# Sequence variants of a minibinder against rice acyl-CoA-binding domain-containing protein 2

The target was acyl-CoA-binding domain-containing protein 2 from Oryza sativa subsp. japonica.

Target sequence: MGLQEEFEEFAEKAKTLPDTISNEDKLLLYGLYKQATVGPVTTGRPGIFNLKDRYKWDAWKAVEGKSKEEAMADYITKVKQLLEEASASTS

Starting binder sequence: SNMTPEEEEATIIEDLNQALSMLREAQARLRQLQAAGSSPSTRQRMRELRAAIRYNRRIARELRAELRRVRAAMQ

The predicted pose of the binder on its target:
Amino acid sequence: MGLQEEFEEFAEKAKTLPDTISNEDKLLLYGLYKQATVGPVTTGRPGIFNLKDRYKWDAWKAVEGKSKEEAMADYITKVKQLLEEASASTS
Amino acid sequence: SNMTPEEEEATIIEDLNQALSMLREAQARLRQLQAAGSSPSTRQRMRELRAAIRYNRRIARELRAELRRVRAAMQ
């Protein structure tokens, strides 16, 4: 099966995404990546005084119901979508 | 925590501004999609954006409550 190899390919390609992708999309990619590579969240929710960490944790928590394979497939799909949108846009 | 009340207030204000910026971004993107018309993919992205709006409103409410507590303790 090429899923793991394709996931790694698109994780590398994701580094070329422009900084102008939405924060929601950045967080979704983060959550899917963690679910795909680590599995479900195992730590406690960061407090409100650590908002950046809390955003990341909540994004990971939100996808914890996905299998590692589902998270890989969804990650690949989302990176493909964002790459296509970036190449079609002048901004 | 090792922070002074003034440092806590500044951190909360910075975090509140971040949450409000996230909220405004999600709202703006939702309006763009609503103007672009309906499709299955557009409806899914709109659902995601509405969830992000609700989430960041909750974060902002929590931060405003915490800001009130810190300011009251400073007076």

Nothing was measured in the laboratory; all structures and outcomes were computed predictions.

Round 1. E25Y replaced a glutamate in the binder's first helix that lay against target S22, hydrogen-bonded to target N23 and sat near the like-charged target E24. The variant was predicted to bind far worse, and the starting design remained the parent sequence. No reliable binding pose emerged. Losing the hydrogen bond or adding a bulky ring may have outweighed any relief of charge repulsion.

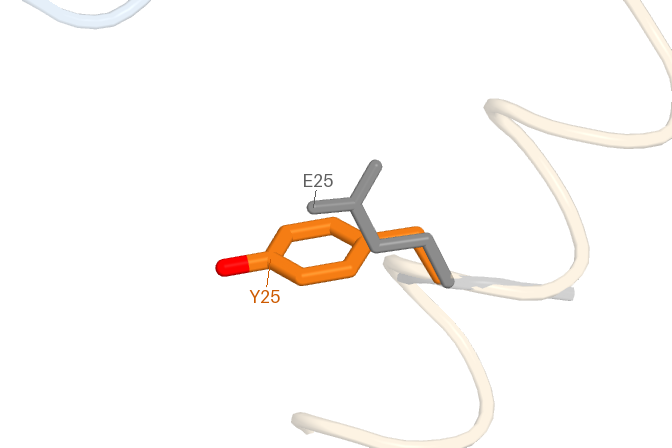
E25Y with the old binder laid onto the new pose, the old side chain gray and the new one orange; target residues, blue in other close-ups, are too distant to be drawn. These views use one predicted model apiece and draw its polar contacts as dashes; the text follows the consensus of the predictions, so the two can differ.

Round 2. In the first helix, T11W enlarged a threonine that only grazed target F49. Predicted binding was far worse, and the edit was dropped. The tryptophan still barely reached that residue, while binder Q18 lost its packing against target L51 and binder E25 its hydrogen bond to target N23. Although other contacts formed, the indole may have shifted the helix without burying useful surface.

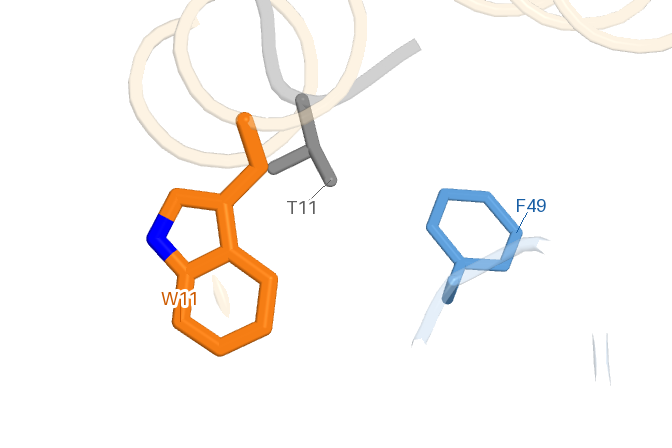
T11W beside target F49.

Round 3. Q18Y exchanged a first-helix glutamine that rested on target L51 and Y55. This variant was predicted to bind about as well as the parent sequence, which was retained. The tyrosine met target K52 and Y55, so it apparently traded one neighbour for another with little net benefit.

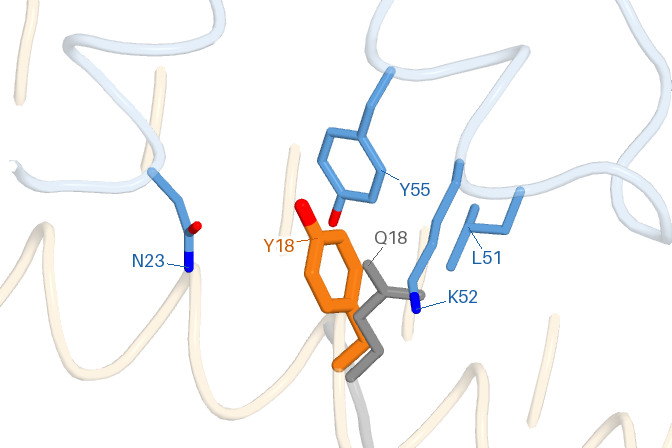
Q18Y with target N23, L51, K52 and Y55.

Round 4. Q18E/A19D/E62Y altered both helices. In the first, binder Q18 had contacted target L51 and Y55, and binder A19 had brushed target Y55; in the second, binder E62 had touched target I48 and formed a salt bridge with target R54. The combination was predicted to bind far worse and was discarded. It could not be placed with confidence. Two new carboxylates near a partly hydrophobic surface and a lost salt bridge were plausible causes, but their effects could not be separated.

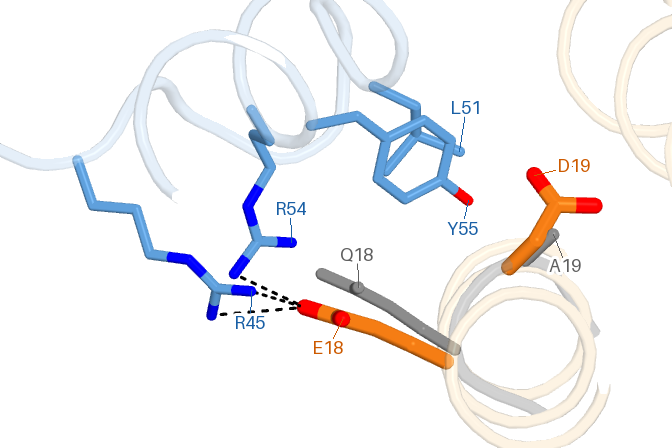
Q18E/A19D with target R45, L51, R54 and Y55, the old binder laid onto the new pose.

Round 5. Q18L put an aliphatic side chain in place of the glutamine lying on target L51 and Y55. The prediction was for worse binding, so the glutamine stayed. Leucine kept both contacts and added target K52, while binder E25 lost its hydrogen bond to target N23. That bond had also disappeared without penalty in round 3, so the contacts did not explain the decline.

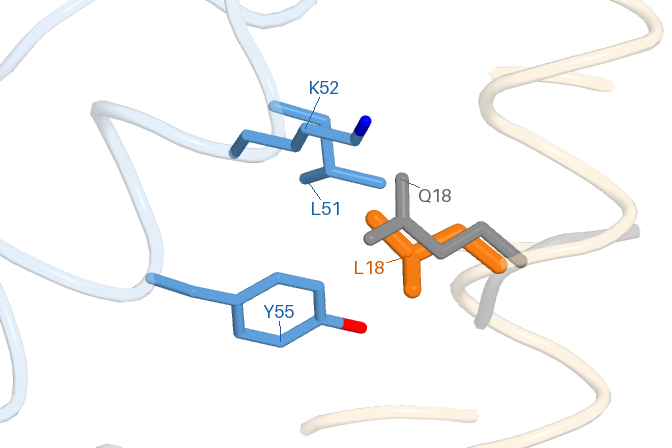
Q18L with target L51, K52 and Y55.

Round 6. I12L changed the branching of a first-helix residue that leaned on F49 in a target loop. The variant was predicted to bind better and became the parent sequence. Leucine held the same contact, binder M3 joined it on target F49, and binder R45 reached target Q81, although binder I59 left target I48 and L51. Leucine may have fitted the aromatic ring more comfortably, and its greater helix propensity could also have helped.

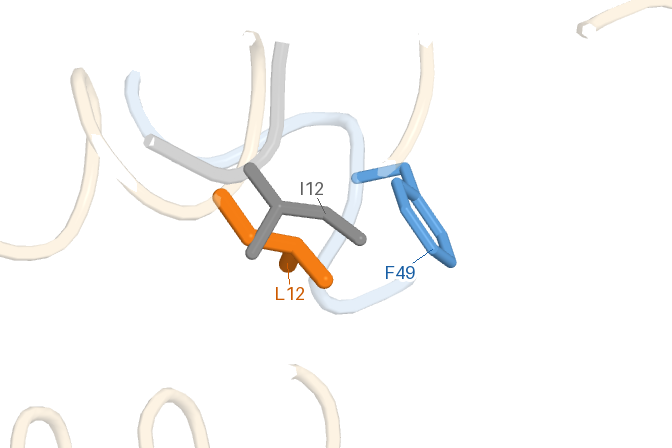
I12L beside target F49.

Round 7. E8K reversed the charge of a first-helix residue that also lay against target F49. Predicted binding was essentially unchanged, and the edit was not kept. Lysine preserved the contact, suggesting that the ring met the methylene groups common to both side chains and that the terminal charge mattered little.

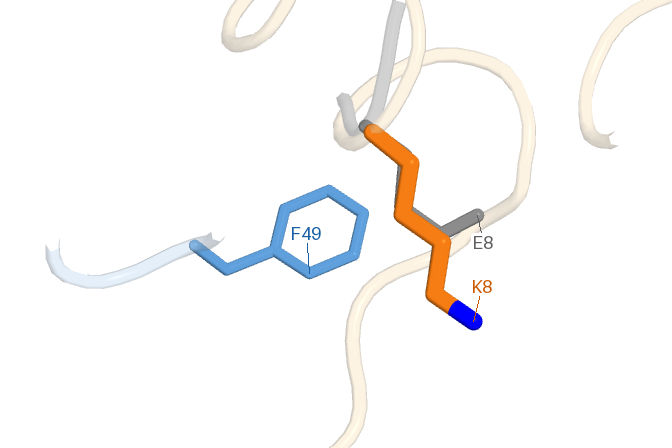
E8K beside target F49.

Round 8. Q18M replaced the first-helix glutamine, which in this parent sequence only skimmed target L51 and Y55. The variant was predicted to bind about equally well and was set aside. Methionine packed against target L51, K52 and Y55, but binder M3 left target F49 and binder R45 lost its salt bridge to target D25. The gains and losses may have cancelled.

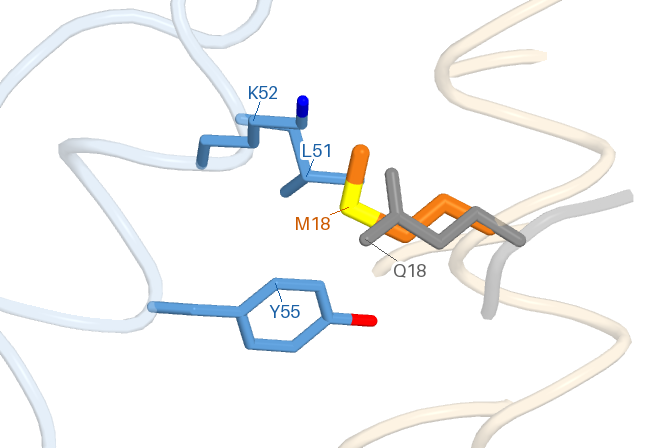
Q18M with target L51, K52 and Y55.

Round 9. D15Y substituted tyrosine for a first-helix aspartate in contact with target L51. Slightly better binding was predicted, and the edit was carried forward. The tyrosine lay against target F49 and L51 and hydrogen-bonded to the backbone of the former, while binder L12 gained target I48. An aromatic ring with a polar tip probably suited this patch, where hydrophobic side chains adjoined accessible backbone, better than a short carboxylate did.

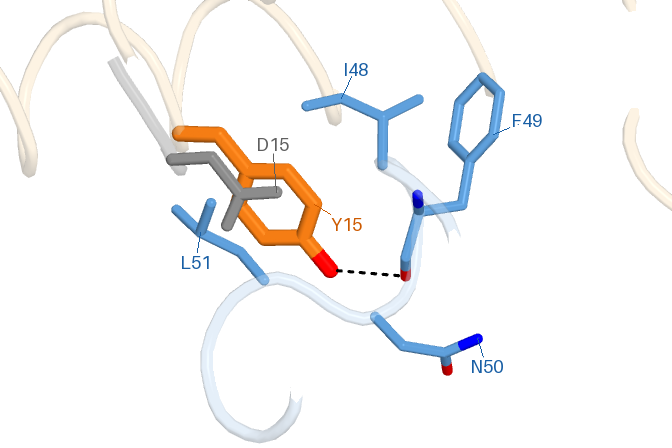
D15Y with target I48, F49, N50 and L51.

Round 10. A52I/N56F/I59A changed the second helix, where binder A52 touched target E24, binder N56 hydrogen-bonded to target Y55, and binder I59 rested on the same tyrosine. The variant was predicted to bind worse and was not retained. Binder I52 contacted target E24 and L28, and binder F56 met target Y55, but binder A59 scarcely reached that ring and binder M22 lost it. Thinner packing around target Y55 was a possible cause, though no single edit could be blamed.

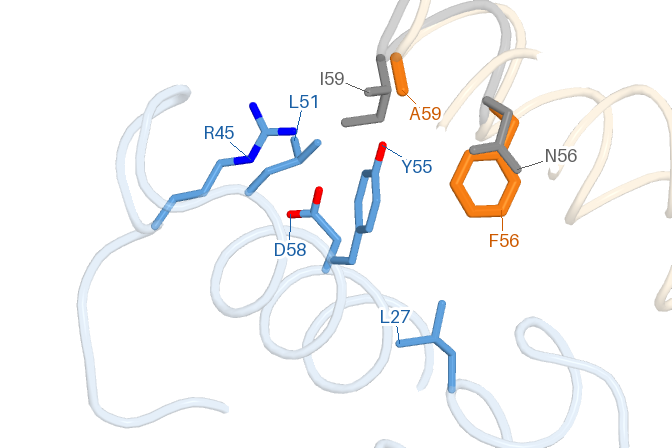
N56F/I59A with target L27, R45, L51, Y55 and D58.

Round 11. Y15W/M22V/I59V replaced the binder tyrosine on target F49 and L51, together with one residue from each helix that contacted target Y55. Binding was predicted to be far worse, leaving the parent sequence in place. Binder W15 kept the packing but lacked the backbone hydrogen bond, and binder V22 merely grazed target E24. Binder V59 still touched target Y55, whereas binder N56 lost its hydrogen bond there. These losses may have acted together.

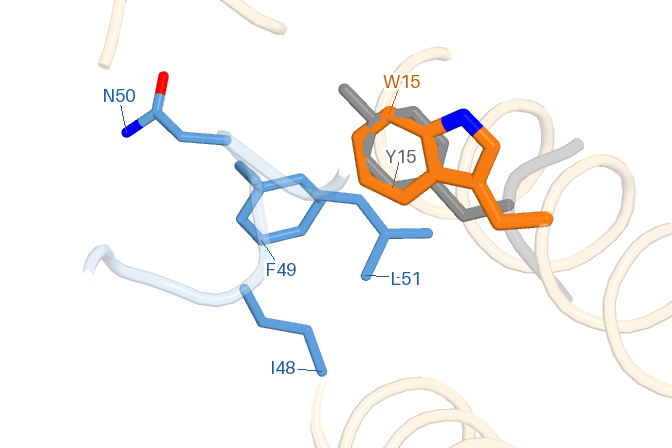
Y15W with target I48, F49, N50 and L51.

Round 12. M3V/L12F/R45K involved binder M3, a loop residue on target F49; binder L12, on target I48 and F49; and binder R45, which formed salt bridges from the second helix to target D25 and E85. The set was predicted to bind worse and was dropped. Valine and phenylalanine kept their predecessors' partners, but lysine bridged only to target D25. Arginine's broader charged group may have been better at spanning both acids, although that edit was not tested alone.

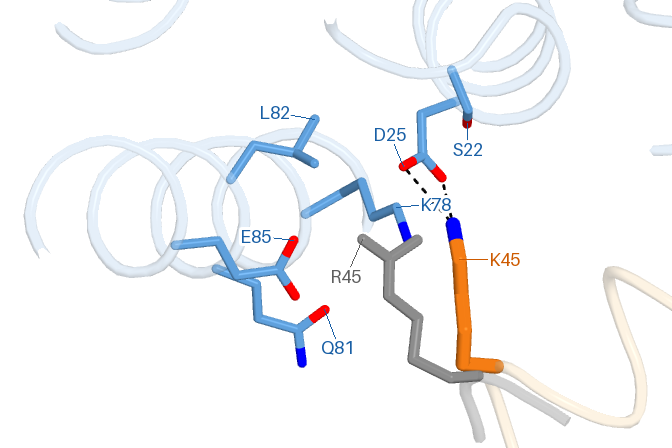
Binder R45K with target S22, D25, K78, Q81, L82 and E85.

Round 13. E62Q neutralised a second-helix glutamate that now paired with target R45 and R54. Little changed in predicted binding, and the glutamate was retained. Glutamine hydrogen-bonded to target R54 and lay against target I48, suggesting that a similarly sized polar residue could compensate for the salt bridges.

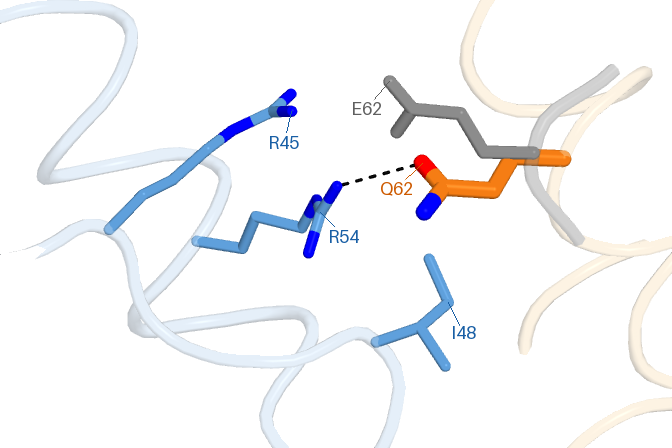
E62Q with target R45, I48 and R54.

Round 14. E62W placed tryptophan at the same position, removing the carboxylate that engaged target R45 and R54. The variant was predicted to bind far worse and was rejected. No dependable pose was obtained. Since glutamine had been tolerated, bulk or the loss of a suitable hydrogen-bond acceptor was a likelier cause than charge alone, a reading consistent with the tyrosine-containing variant of round 4.

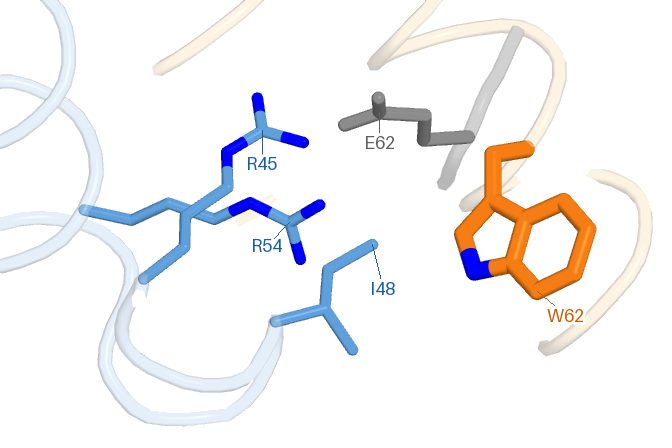
E62W with target R45, I48 and R54.

Round 15. S41T/N56F/L63I ran along the second helix. Binder S41 had no consistent partner, binder N56 hydrogen-bonded to target Y55, and binder L63 touched target I48. Together the edits gave better predicted binding, and all three entered the parent sequence. Binder T41 brushed target Q81, binder F56 settled against target E24 and L27, and binder I63 spanned target I48 and L51. Binder E48 and L49 also gained target L28 and E24, respectively. Broader nonpolar packing probably helped, but the credit could not be divided, and N56F had also been part of the less favourable combination in round 10.

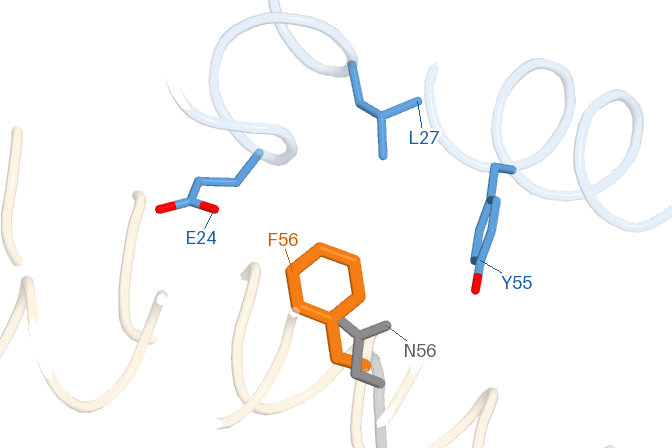
N56F with target E24, L27 and Y55.

Round 16. T41N exchanged the second-helix threonine that lightly touched target Q81. The variant was predicted to bind much like the parent sequence and was not adopted. Asparagine formed a hydrogen bond to that glutamine, but such a bond at the rim of the interface may have offered little advantage over bonding to water.

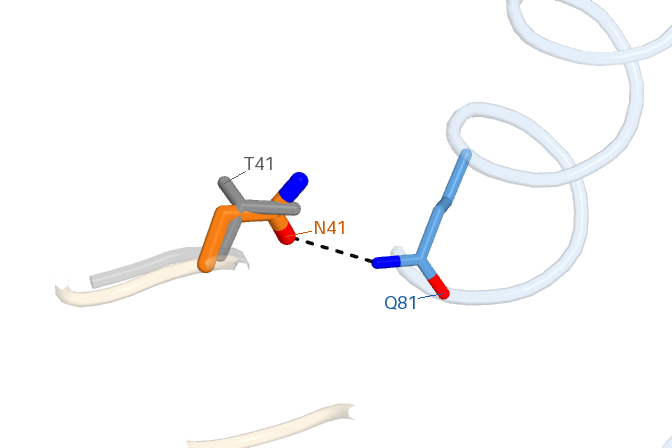
T41N beside target Q81.

Round 17. R58W removed a second-helix arginine that sat near the like-charged target R45. Far worse binding was predicted, so the arginine stayed. The pose was too uncertain for contacts to explain the result, although any relief of repulsion may have been outweighed by difficulty accommodating the indole.

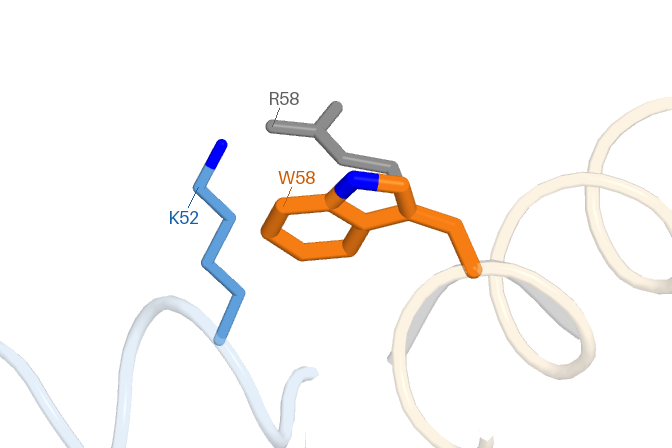
R58W with target K52, the old binder laid onto the new pose.

Round 18. E48T shortened a second-helix glutamate that rested on target L28, paired with target K78 and lay near the acidic target D25. Predicted binding stayed about level, and the edit was not taken up. Threonine hardly reached target L28, and binder R45 lost its salt bridge to target D25. Attractive and repulsive interactions disappeared together, perhaps offsetting one another.

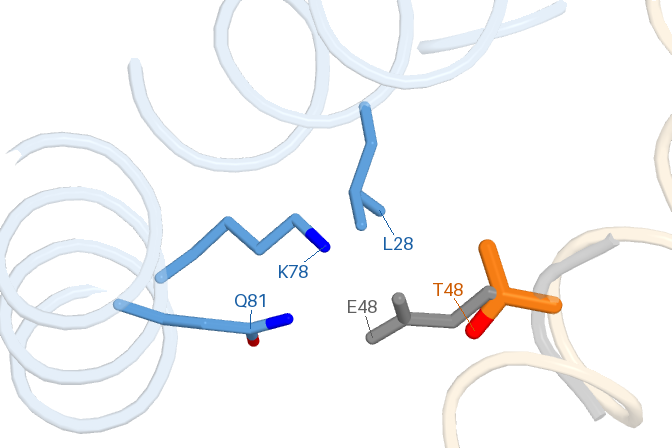
E48T with target L28, K78 and Q81.

The best design overall was that of round 15, which carried I12L/D15Y/S41T/N56F/L63I and was predicted to bind far better than the starting design.

Final binder sequence: SNMTPEEEEATLIEYLNQALSMLREAQARLRQLQAAGSSPTTRQRMRELRAAIRYFRRIAREIRAELRRVRAAMQ

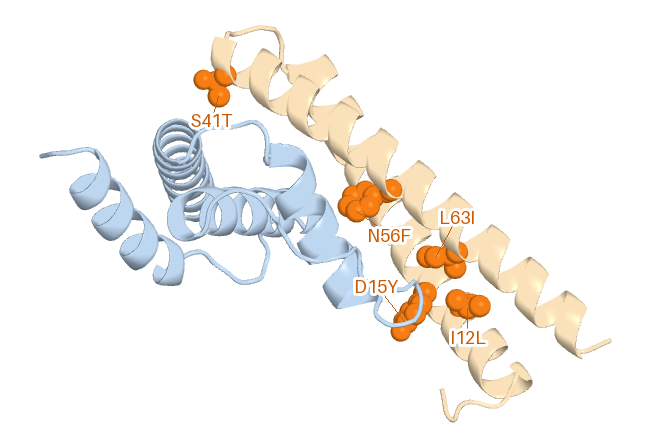
The final complex, with the target pale blue, the binder pale orange and side chains that differ from the start shown as orange spheres.

The predictions favoured a binder that surrounded target I48, F49 and L51 with well-fitted hydrophobic side chains. Leucine was preferred at binder position 12 and, by a slight margin, tyrosine at 15, where it could also hydrogen-bond to the target backbone. Binder M22 and I59 covered target Y55, while binder F56 and I63, favoured as part of a combination, extended the packing to target L27 and L51. Polar contacts bordered this core: binder R45 paired with target D25 and E85, binder Y55 hydrogen-bonded to target D58, and binder position 62 accepted glutamate or glutamine opposite target R54.

Binder positions 8, 41 and 48 tolerated the alternatives tried, and extra hydrophobic contact at 18 brought no predicted gain. The predictions disfavoured large aromatic residues at binder positions 11, 25, 58 and 62, as well as leucine at 18. They also ran against combinations that shortened binder M22, R45 or I59 or placed acids at 18 and 19, although the individual costs of those edits remained unresolved.